Substitutions in a nanobody against a Bacteroidota DUF7793 protein

The target is a DUF7793 domain-containing protein from Bacteroidota.

Target sequence: MKNFETEAYTMAINDDLLIEFKVKKNVKLQAKDIWESRDQSVNYMPGKKFFVLFEVDENFDVSVDARRAGASEEYSRHVAAVALCSNRLHEKIIGNLFLKINNPIVPTRFFDDRESAITWLKLQQTK

Starting nanobody, numbered sequentially like the target: QVQLVESGGALVQPGGSLRLSCAASGFTSPIRLARWYRQAPGKEREWVAGMLIRDGIISYEDSVKGRFTISRDDARNTVYLQMNSLKPEDTAVYYCNVLSDDWYWGQGTQVTVSS

Predicted complex (target, then binder):
């Protein structure tokens, strides 16, 4: 397991290919955060695809370029599935809008509880 | 040395049953994930079933749900695919795929469903 933290997020890279990515409060996520987190994952476990639990905190926002990065073909080379997770209304609206507008290449789904998100990610590993 | 060997493929009539085996040997890390794929002539390889060993999570492709069952024998380090109510469209080479320290593929075993 490897942990990594910036002013924008925390990330735990588990040896079972699960990445727990948590966006900090009052942060607008940028494309550089997506690519930096991908690079850290690839450096820790080269040649693997990851399953990302993407947890958002209070007053989360995300740039257009970050949404495009997370939905892109380049991201899909290293990530096999993404679960977007929050039980807050605002973050739920942003997450569902992301899915509708960006139509990500990787399987991506929104959840309002952490346990359901993790179960779904594990199910994606079987595929 | 690490080996995955599939067996159990045969010619069977429609409605018949087969059990495929994927015997793993030489692994020093636990198998964490097991999958079955198949490839029919002229088609792309397609996923059939998968199992997360420790978690017990199992999934199936829609066309095989209720007919196929993936399972594992921990003592024999072997993964199985029980195939019931076989149809001509199940005709394919079936491959075992496992994750331990890396991804490994078996050589494949031929299943032919024909009258």
């Amino acid at each position: 397991m490897k942990n990594f933290e910036t002013e924008a997020y925390t990330m735990a890279i588990n040896d079972d290919l699960l990445i727990e990515f948590k966006v900090k409060k009052n942060v607008k996520l940028q494309a550089k955060d997506i690519w930096e987190s991908r690079d850290q994952s690839v450096n820790y476990m080269p040649g693997k695809k990851f399953f990302v639990l993407f947890e958002v905190d209070e007053n989360f926002d995300v740039s257009v370029d970050a949404r495009r990065a997370g939905a892109s073909e380049e991201y899909s080379r290293h990530v096999a599935a993404v679960a977007l997770c929050s039980n807050r209304l605002h973050e739920k609206i942003i997450g569902n809008l992301f899915l509708k507008i960006n139509n990500p290449i990787v399987p991506t789904r929104f959840f309002d509880d952490r346990e359901s998100a993790i179960t779904w990610l594990k199910l994606q590993q079987t595929k | 040395q690490v080996q995955l060997v599939e067996s159990g493929g045969a010619l069977v009539q429609p409605g018949g049953s087969l059990r495929l085996s994927c015997a793993a040997s030489g692994f020093t890390s636990p198998i964490r994930l097991a999958r079955w794929y198949r490839q029919a002539p002229g088609k792309e390889r397609e996923w059939v079933a998968g199992m997360l060993i420790r978690d017990g999570i199992i999934s199936y492709e829609d066309s095989v749900k209720g007919r196929f069952t993936i399972s594992r024998d921990d003592a024999r380090n072997t993964v199985y695919l029980q195939m019931n109510s076989l149809k001509p469209e199940d005709t394919a080479v079936y491959y075992c795929n496992v994750l331990s320290d890396d991804w490994y593929w078996g050589q494949g075993t031929q299943v032919t469903v024909s009258s």

All structures and binding outcomes here are computed predictions, not measurements.

Trial 1 applies R35G/S59N/D101P/D102I to the starting nanobody, the first incumbent. Binder R35 hydrogen-bonds to the backbone of target Q125 and lies against K127, while binder S59 hydrogen-bonds to target T126. In CDR3, D101 makes a backbone hydrogen bond and D102 a salt bridge to target K48. This set is predicted to weaken the interaction. No reliable pose emerges, perhaps because so many polar links are disturbed together.

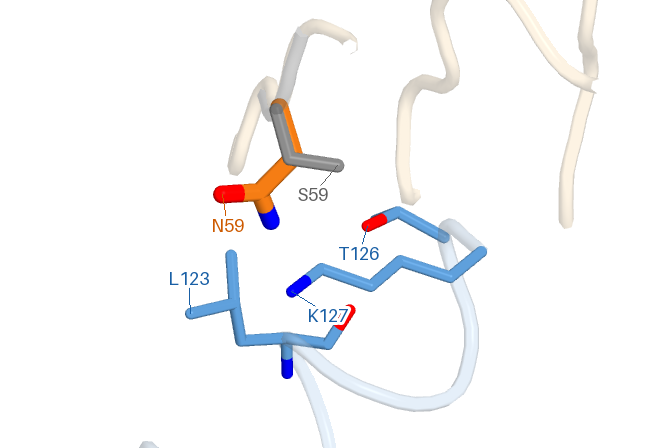
S59N overlaid on the incumbent's pose near target L123, T126 and K127, with the old side chain gray, the new one orange and target residues blue. In every panel, a dashed line is a polar contact in that particular model; the discussion ignores those that don't recur across predictions.

Trial 2 makes G50V/M51R/D101H/D102E. The CDR2 residues G50 and M51 only graze target T126, and both aspartates engage target K48. The computed result is weaker binding, without a dependable pose. Crowding near target T126 or a disturbed K48 contact could each be responsible.

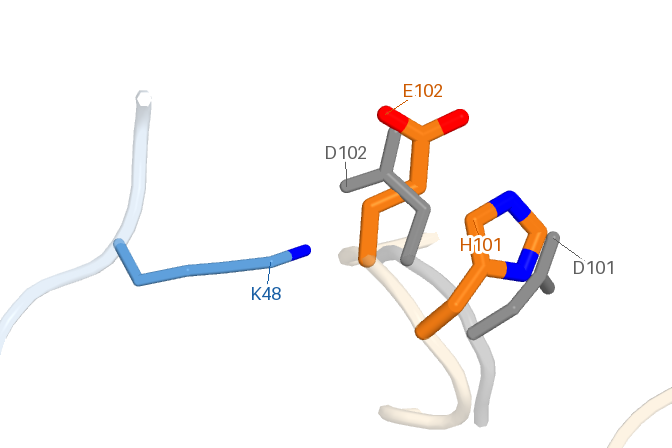
D101H/D102E overlaid on the incumbent's pose beside target K48.

Trial 3 tests R32L in CDR1, where the arginine just brushes target D15 and D16. The substitution lowers predicted affinity, and the complex cannot be placed with confidence. Leucine removes a positive charge near acidic residues, but such faint original contacts do not explain the loss.

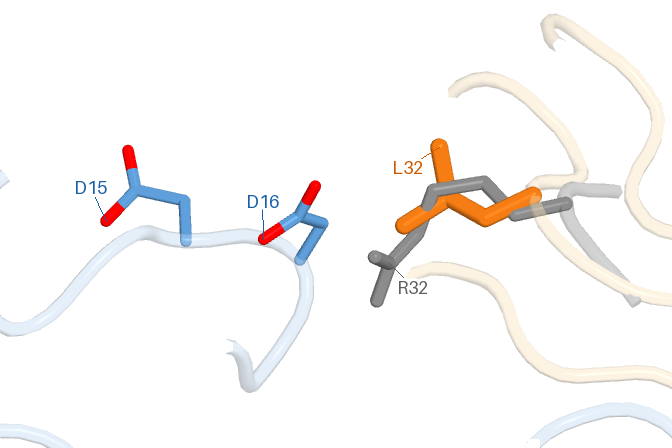
R32L beside target D15 and D16.

Trial 4 tries R32F at the same lightly touching arginine. Carrying it, the binder is expected to bind worse than the incumbent. Again the pose is uncertain. A rigid aromatic ring may fit poorly beside the target's acidic loop.

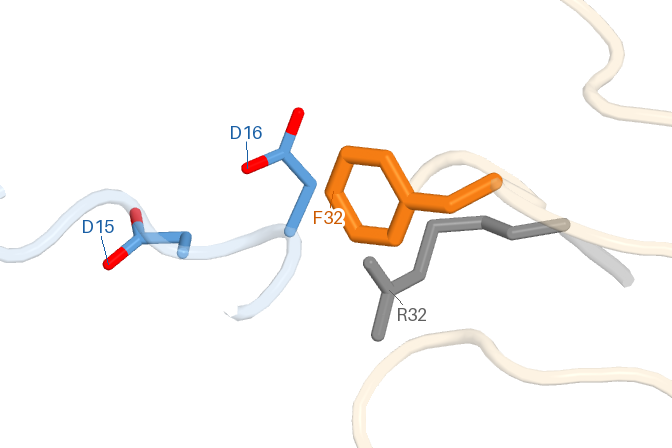
R32F beside target D15 and D16.

Trial 5 combines S29G/L52A/I58T/D101E. Binder S29 has no lasting target contact, L52 rests against target K122, Q125 and T126, I58 grazes target L123, and D101 bonds through its backbone to target K48. With these applied, predicted binding is enhanced, and the variant becomes the incumbent.

G29 stays clear of the target, A52 and T58 touch it only lightly, and E101 loses the K48 contact. Elsewhere, binder R32 now packs against target D15 and D16, and binder R35 against target T126. A smaller residue at 52 may let the surfaces settle closer, although no substitution is isolated.

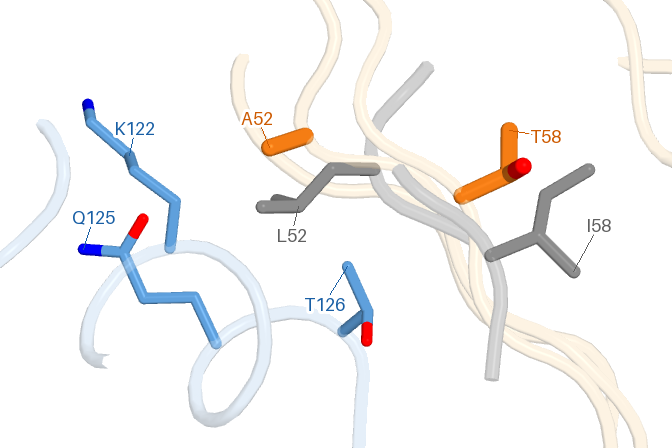
L52A/I58T with target K122, Q125 and T126.

Trial 6 makes R32N/A52G. Binder R32 now has a salt bridge to target D15 as well as its packing, while A52 skims target K122, Q125 and T126. The prediction flags a large affinity loss and offers no trustworthy pose. Asparagine may be too short and polar to replace arginine's packing, and glycine may loosen CDR2.

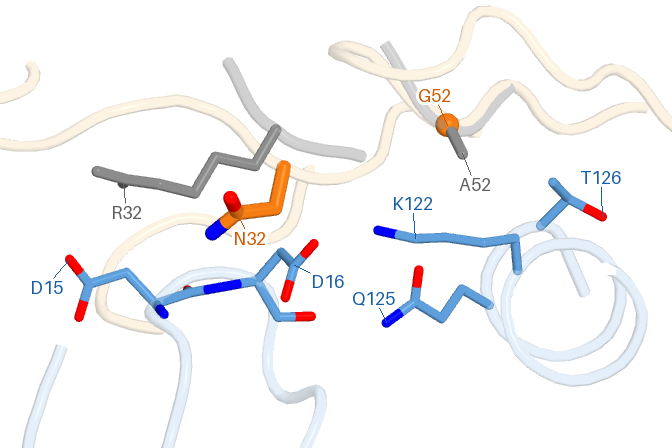
R32N/A52G overlaid on the incumbent's pose near target D15, D16, K122, Q125 and T126.

Trial 7 tests L33I in CDR1, where the leucine lies against target Q125. This substitution is predicted to strengthen the interaction, and it is carried forward. Isoleucine touches the same residue, so the contacts do not explain the gain. Its branch close to the backbone might steady the local conformation.

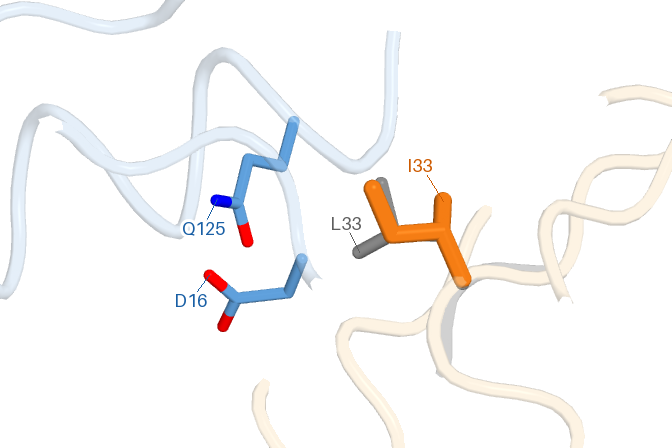
L33I with target D16 and Q125.

Trial 8 pairs R32Q/G50I. Binder R32 packs on target D15 and D16 and forms the D15 salt bridge, while G50 hardly reaches target T126. Computed binding is much weaker, with no credible pose. Glutamine gives up the charge pairing, and isoleucine adds bulk where there may be little room, so either could matter.

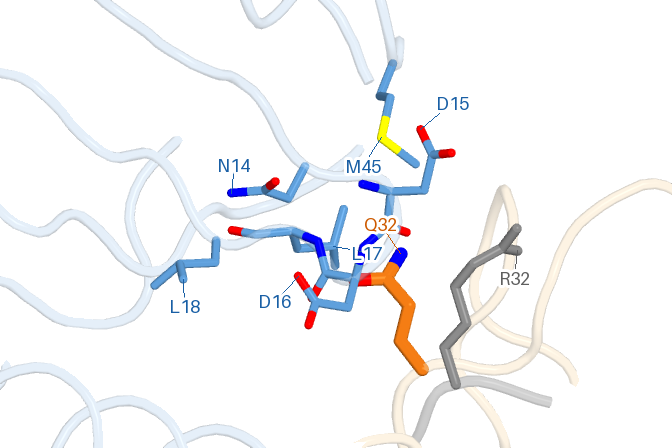
R32Q overlaid on the incumbent's pose near target D15, D16 and L17.

Trial 9 makes I57M/W103Q. In CDR2, I57 sits against target K122 and L123, and in CDR3, W103 covers target L17 and K48. The pair sharply lowers predicted affinity and leaves the pose unresolved. Exchanging a compact branched side chain for a flexible one, and a broad ring for a polar amide, plausibly weakens both hydrophobic patches.

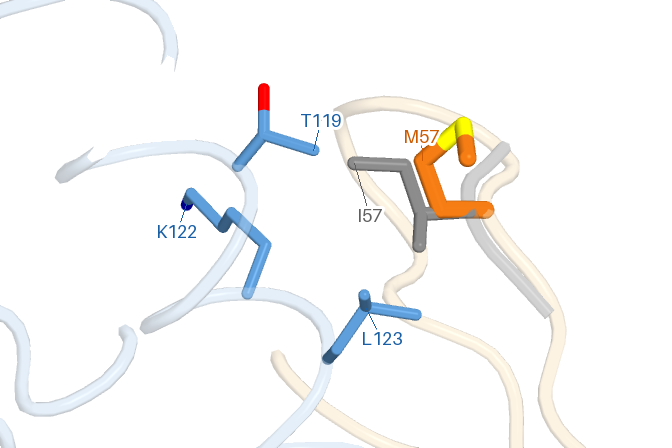
I57M overlaid on the incumbent's pose near target T119, K122 and L123.

Trial 10 combines R32A/A52P/D55G/S59D. Binder R32 engages target D15 and D16, A52 touches target K122, and S59 hydrogen-bonds to target T126. Binder D55 forms a salt bridge with target K122, though it also sits near the like-charged target D16. This variant is expected to bind far worse than the incumbent, and it has no convincing pose. Both salt bridges are removed, proline constrains CDR2, and a charge replaces a neutral hydroxyl, so the blame cannot be divided.

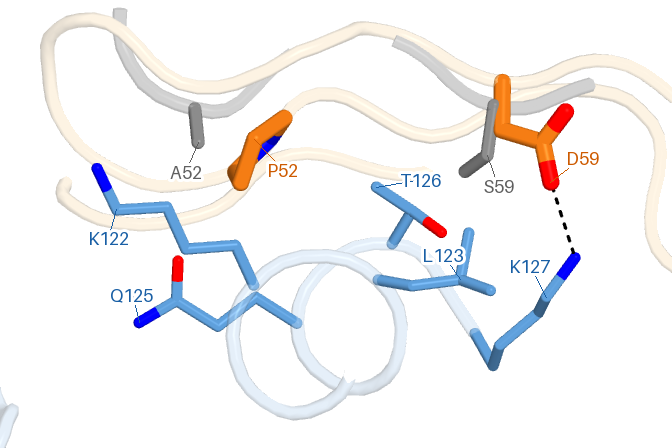
S59D/A52P with target K122, L123, Q125, T126 and K127.

Trial 11 tests T28G, at a CDR1 threonine with no persistent target contact. Predicted binding is roughly maintained, and the incumbent stays. Glycine makes no contact either, which suggests that this side chain contributes little.

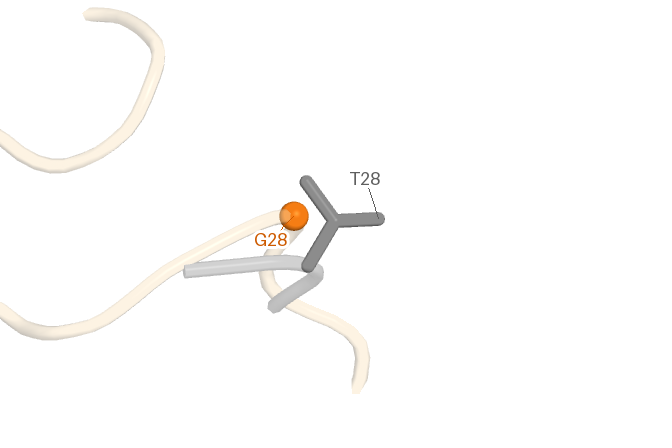
T28G, with no target residue close enough to draw.

Trial 12 returns to R32L, now on an incumbent whose arginine packs against target D15 and D16 and pairs its charge with D15. The prediction flags an affinity gain, and the variant becomes the incumbent.

Leucine keeps the packing on both aspartates without the salt bridge, and the hydrogen bond from binder Y37 to the target K127 backbone also disappears. Shape may therefore matter more than charge here, since an exposed salt bridge often barely repays the cost of shedding water. The same substitution lost in trial 3, so its value evidently depends on the changes accepted since, which may have positioned residue 32 to pack.

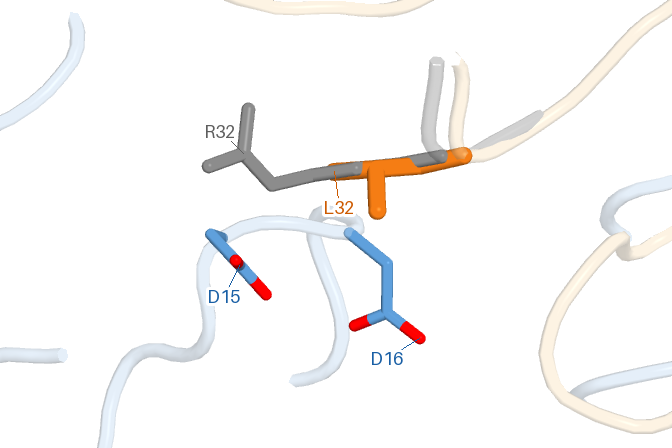
R32L against target D15 and D16.

Trial 13 makes I31P, at a CDR1 isoleucine that does not steadily touch the target. It is predicted to weaken the interaction greatly. Proline makes no steady contact either, so the cause is probably indirect: its ring restricts the backbone and could misplace the neighbouring binder residues L32 and I33.

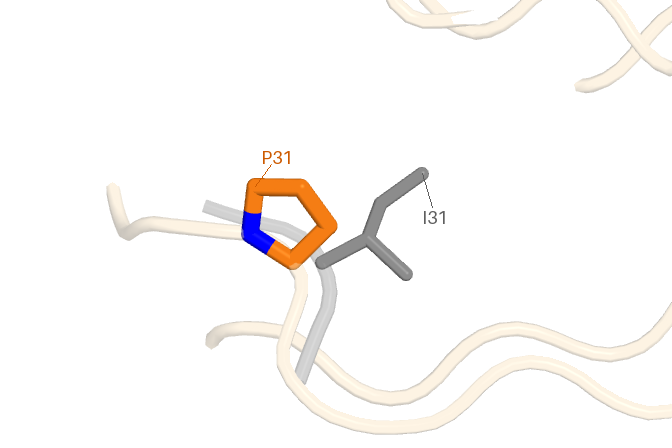
I31P, with no target residue near enough to show.

Trial 14 pairs L32K/I57W. Binder L32 rests on target D15 and D16, and I57 on target K122 and L123. Computed binding is far weaker, and no pose can be trusted. Lysine restores a complementary charge but gives up leucine's branched shape, while tryptophan may be too large to sit against the target helix.

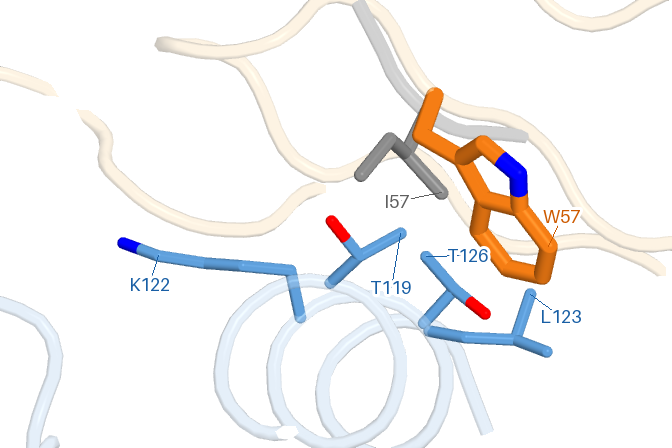
I57W overlaid on the incumbent's pose near target T119, K122, L123 and T126.

Trial 15 combines L32R/A52L/I53V/R54K. Binder L32 packs against target D15 and D16, and A52 lightly touches target K122, Q125 and T126. Binder I53 has no steady contact, and R54 grazes target D15. The set lowers predicted affinity substantially.

L52 packs on all its helix neighbours again, and the binder Y37 hydrogen bond returns, but R32 only brushes the aspartates, and V53 and K54 hold no contact. This resembles the starting arrangement and supports the idea that bulk at 52 keeps residue 32 from seating, though the other substitutions may contribute. Regaining contacts does not guarantee a better design.

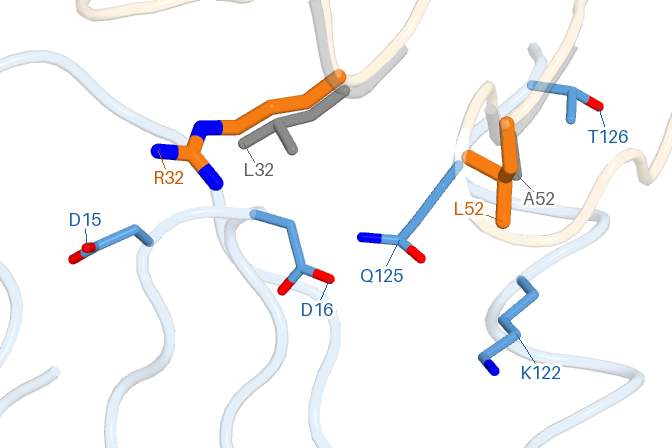
A52L/L32R with target D15, D16, K122, Q125 and T126.

Trial 16 tests I57F alone, replacing the isoleucine that lies on target K122 and L123. Carrying it, the binder is expected to bind much worse than the incumbent, and its pose is uncertain. Phenylalanine is also hydrophobic, so shape is the likely problem, consistent with the losses in the variants containing methionine or tryptophan here.

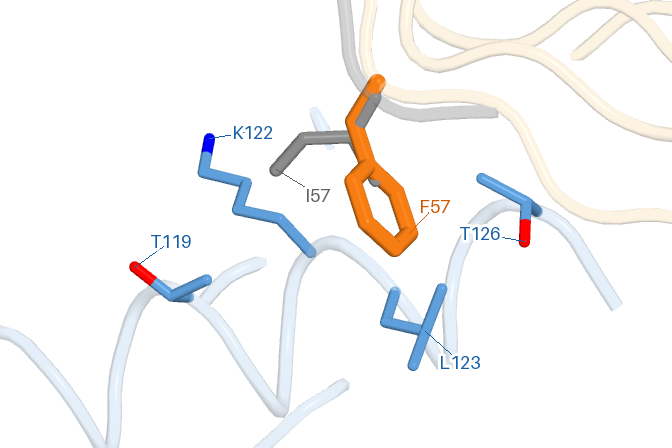
I57F overlaid on the incumbent's pose near target T119, K122, L123 and T126.

Trial 17 makes G50K, where the glycine scarcely contacts target T126. Predicted binding is greatly reduced, with no reliable pose. The variants containing valine or isoleucine here also lost, suggesting that there is little space for a side chain. Lysine additionally brings positive charge toward target K122 and K127.

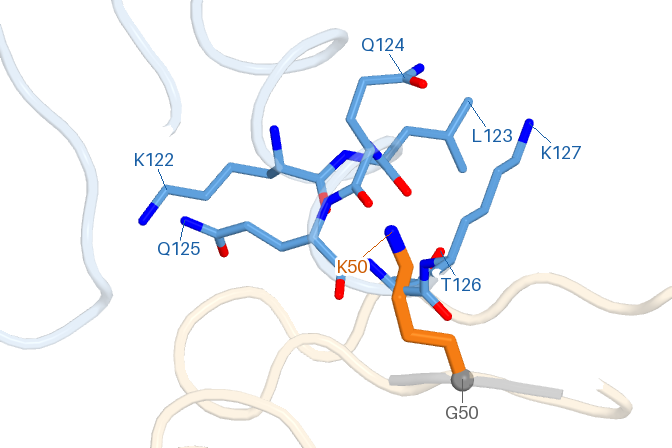
G50K overlaid on the incumbent's pose beside target K122 through K127.

Trial 18 pairs T28G/S100T, in CDR1 and CDR3, where neither original residue steadily touches the target. The prediction flags an affinity gain, and both are kept. The new residues also stay off the target, but binder D102 gains packing against target K48. T28G alone changed little on an earlier incumbent, so threonine may be helping to shape CDR3, although S100T is never tested alone.

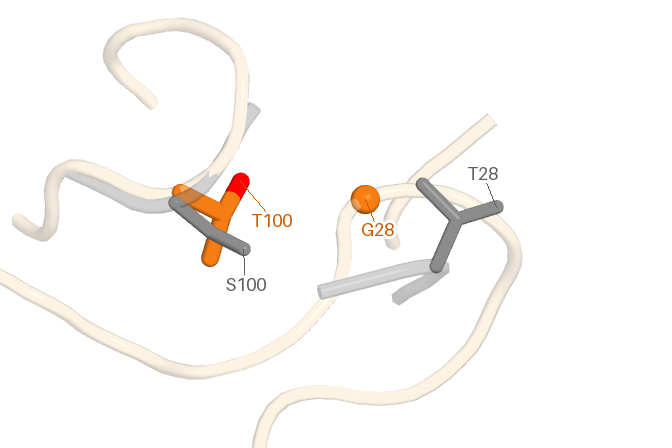
S100T/T28G, with no target residue within drawing range.

This last incumbent is the best design overall. It carries T28G/S29G/R32L/L33I/L52A/I58T/S100T/D101E, has a confidently modelled interface, and is predicted to bind far better than the start.

Final sequence: QVQLVESGGALVQPGGSLRLSCAASGFGGPILIARWYRQAPGKEREWVAGMAIRDGITSYEDSVKGRFTISRDDARNTVYLQMNSLKPEDTAVYYCNVLTEDWYWGQGTQVTVSS

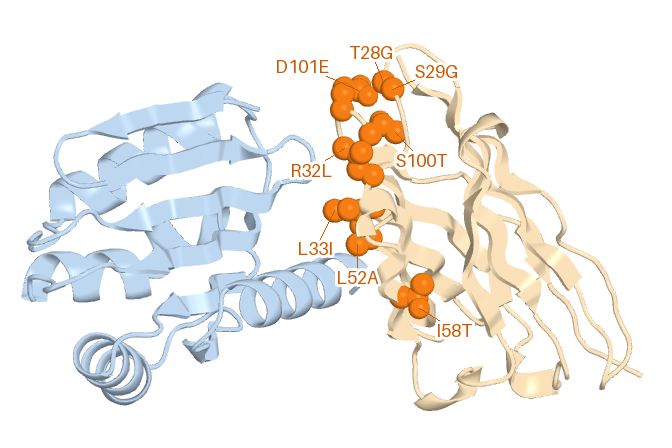
The final complex, with the target pale blue, the binder pale orange and the side chains that differ from the start as orange spheres.

The predictions favor a binder that fits closely along the target's last helix and terminal lysine. Binder R35 and framework W47 hydrogen-bond to the backbone of target Q125 and T126 respectively, and both pack on T126 and K127. The small hydroxyl of binder S59 also bonds to target T126. Isoleucine suits binder position 33, against target Q125, and position 57, against target T119, K122 and L123. Small residues appear preferable between them, with glycine at 50 and alanine at 52.

Beside the helix, the models favor leucine at binder position 32 on target D15 and D16, provided the rest of the binder lets it seat. Binder L99 packs on target D16 and L17, and W103 on L17. Acidic binder residues D55 and D102 pair with target K122 and K48, though neither is tested in isolation.

The predictions argue against aromatic bulk at binder position 57, added side chains at 50, proline at 31, and removing several polar anchors at once. They also favor retesting a rejected substitution once its surroundings have changed.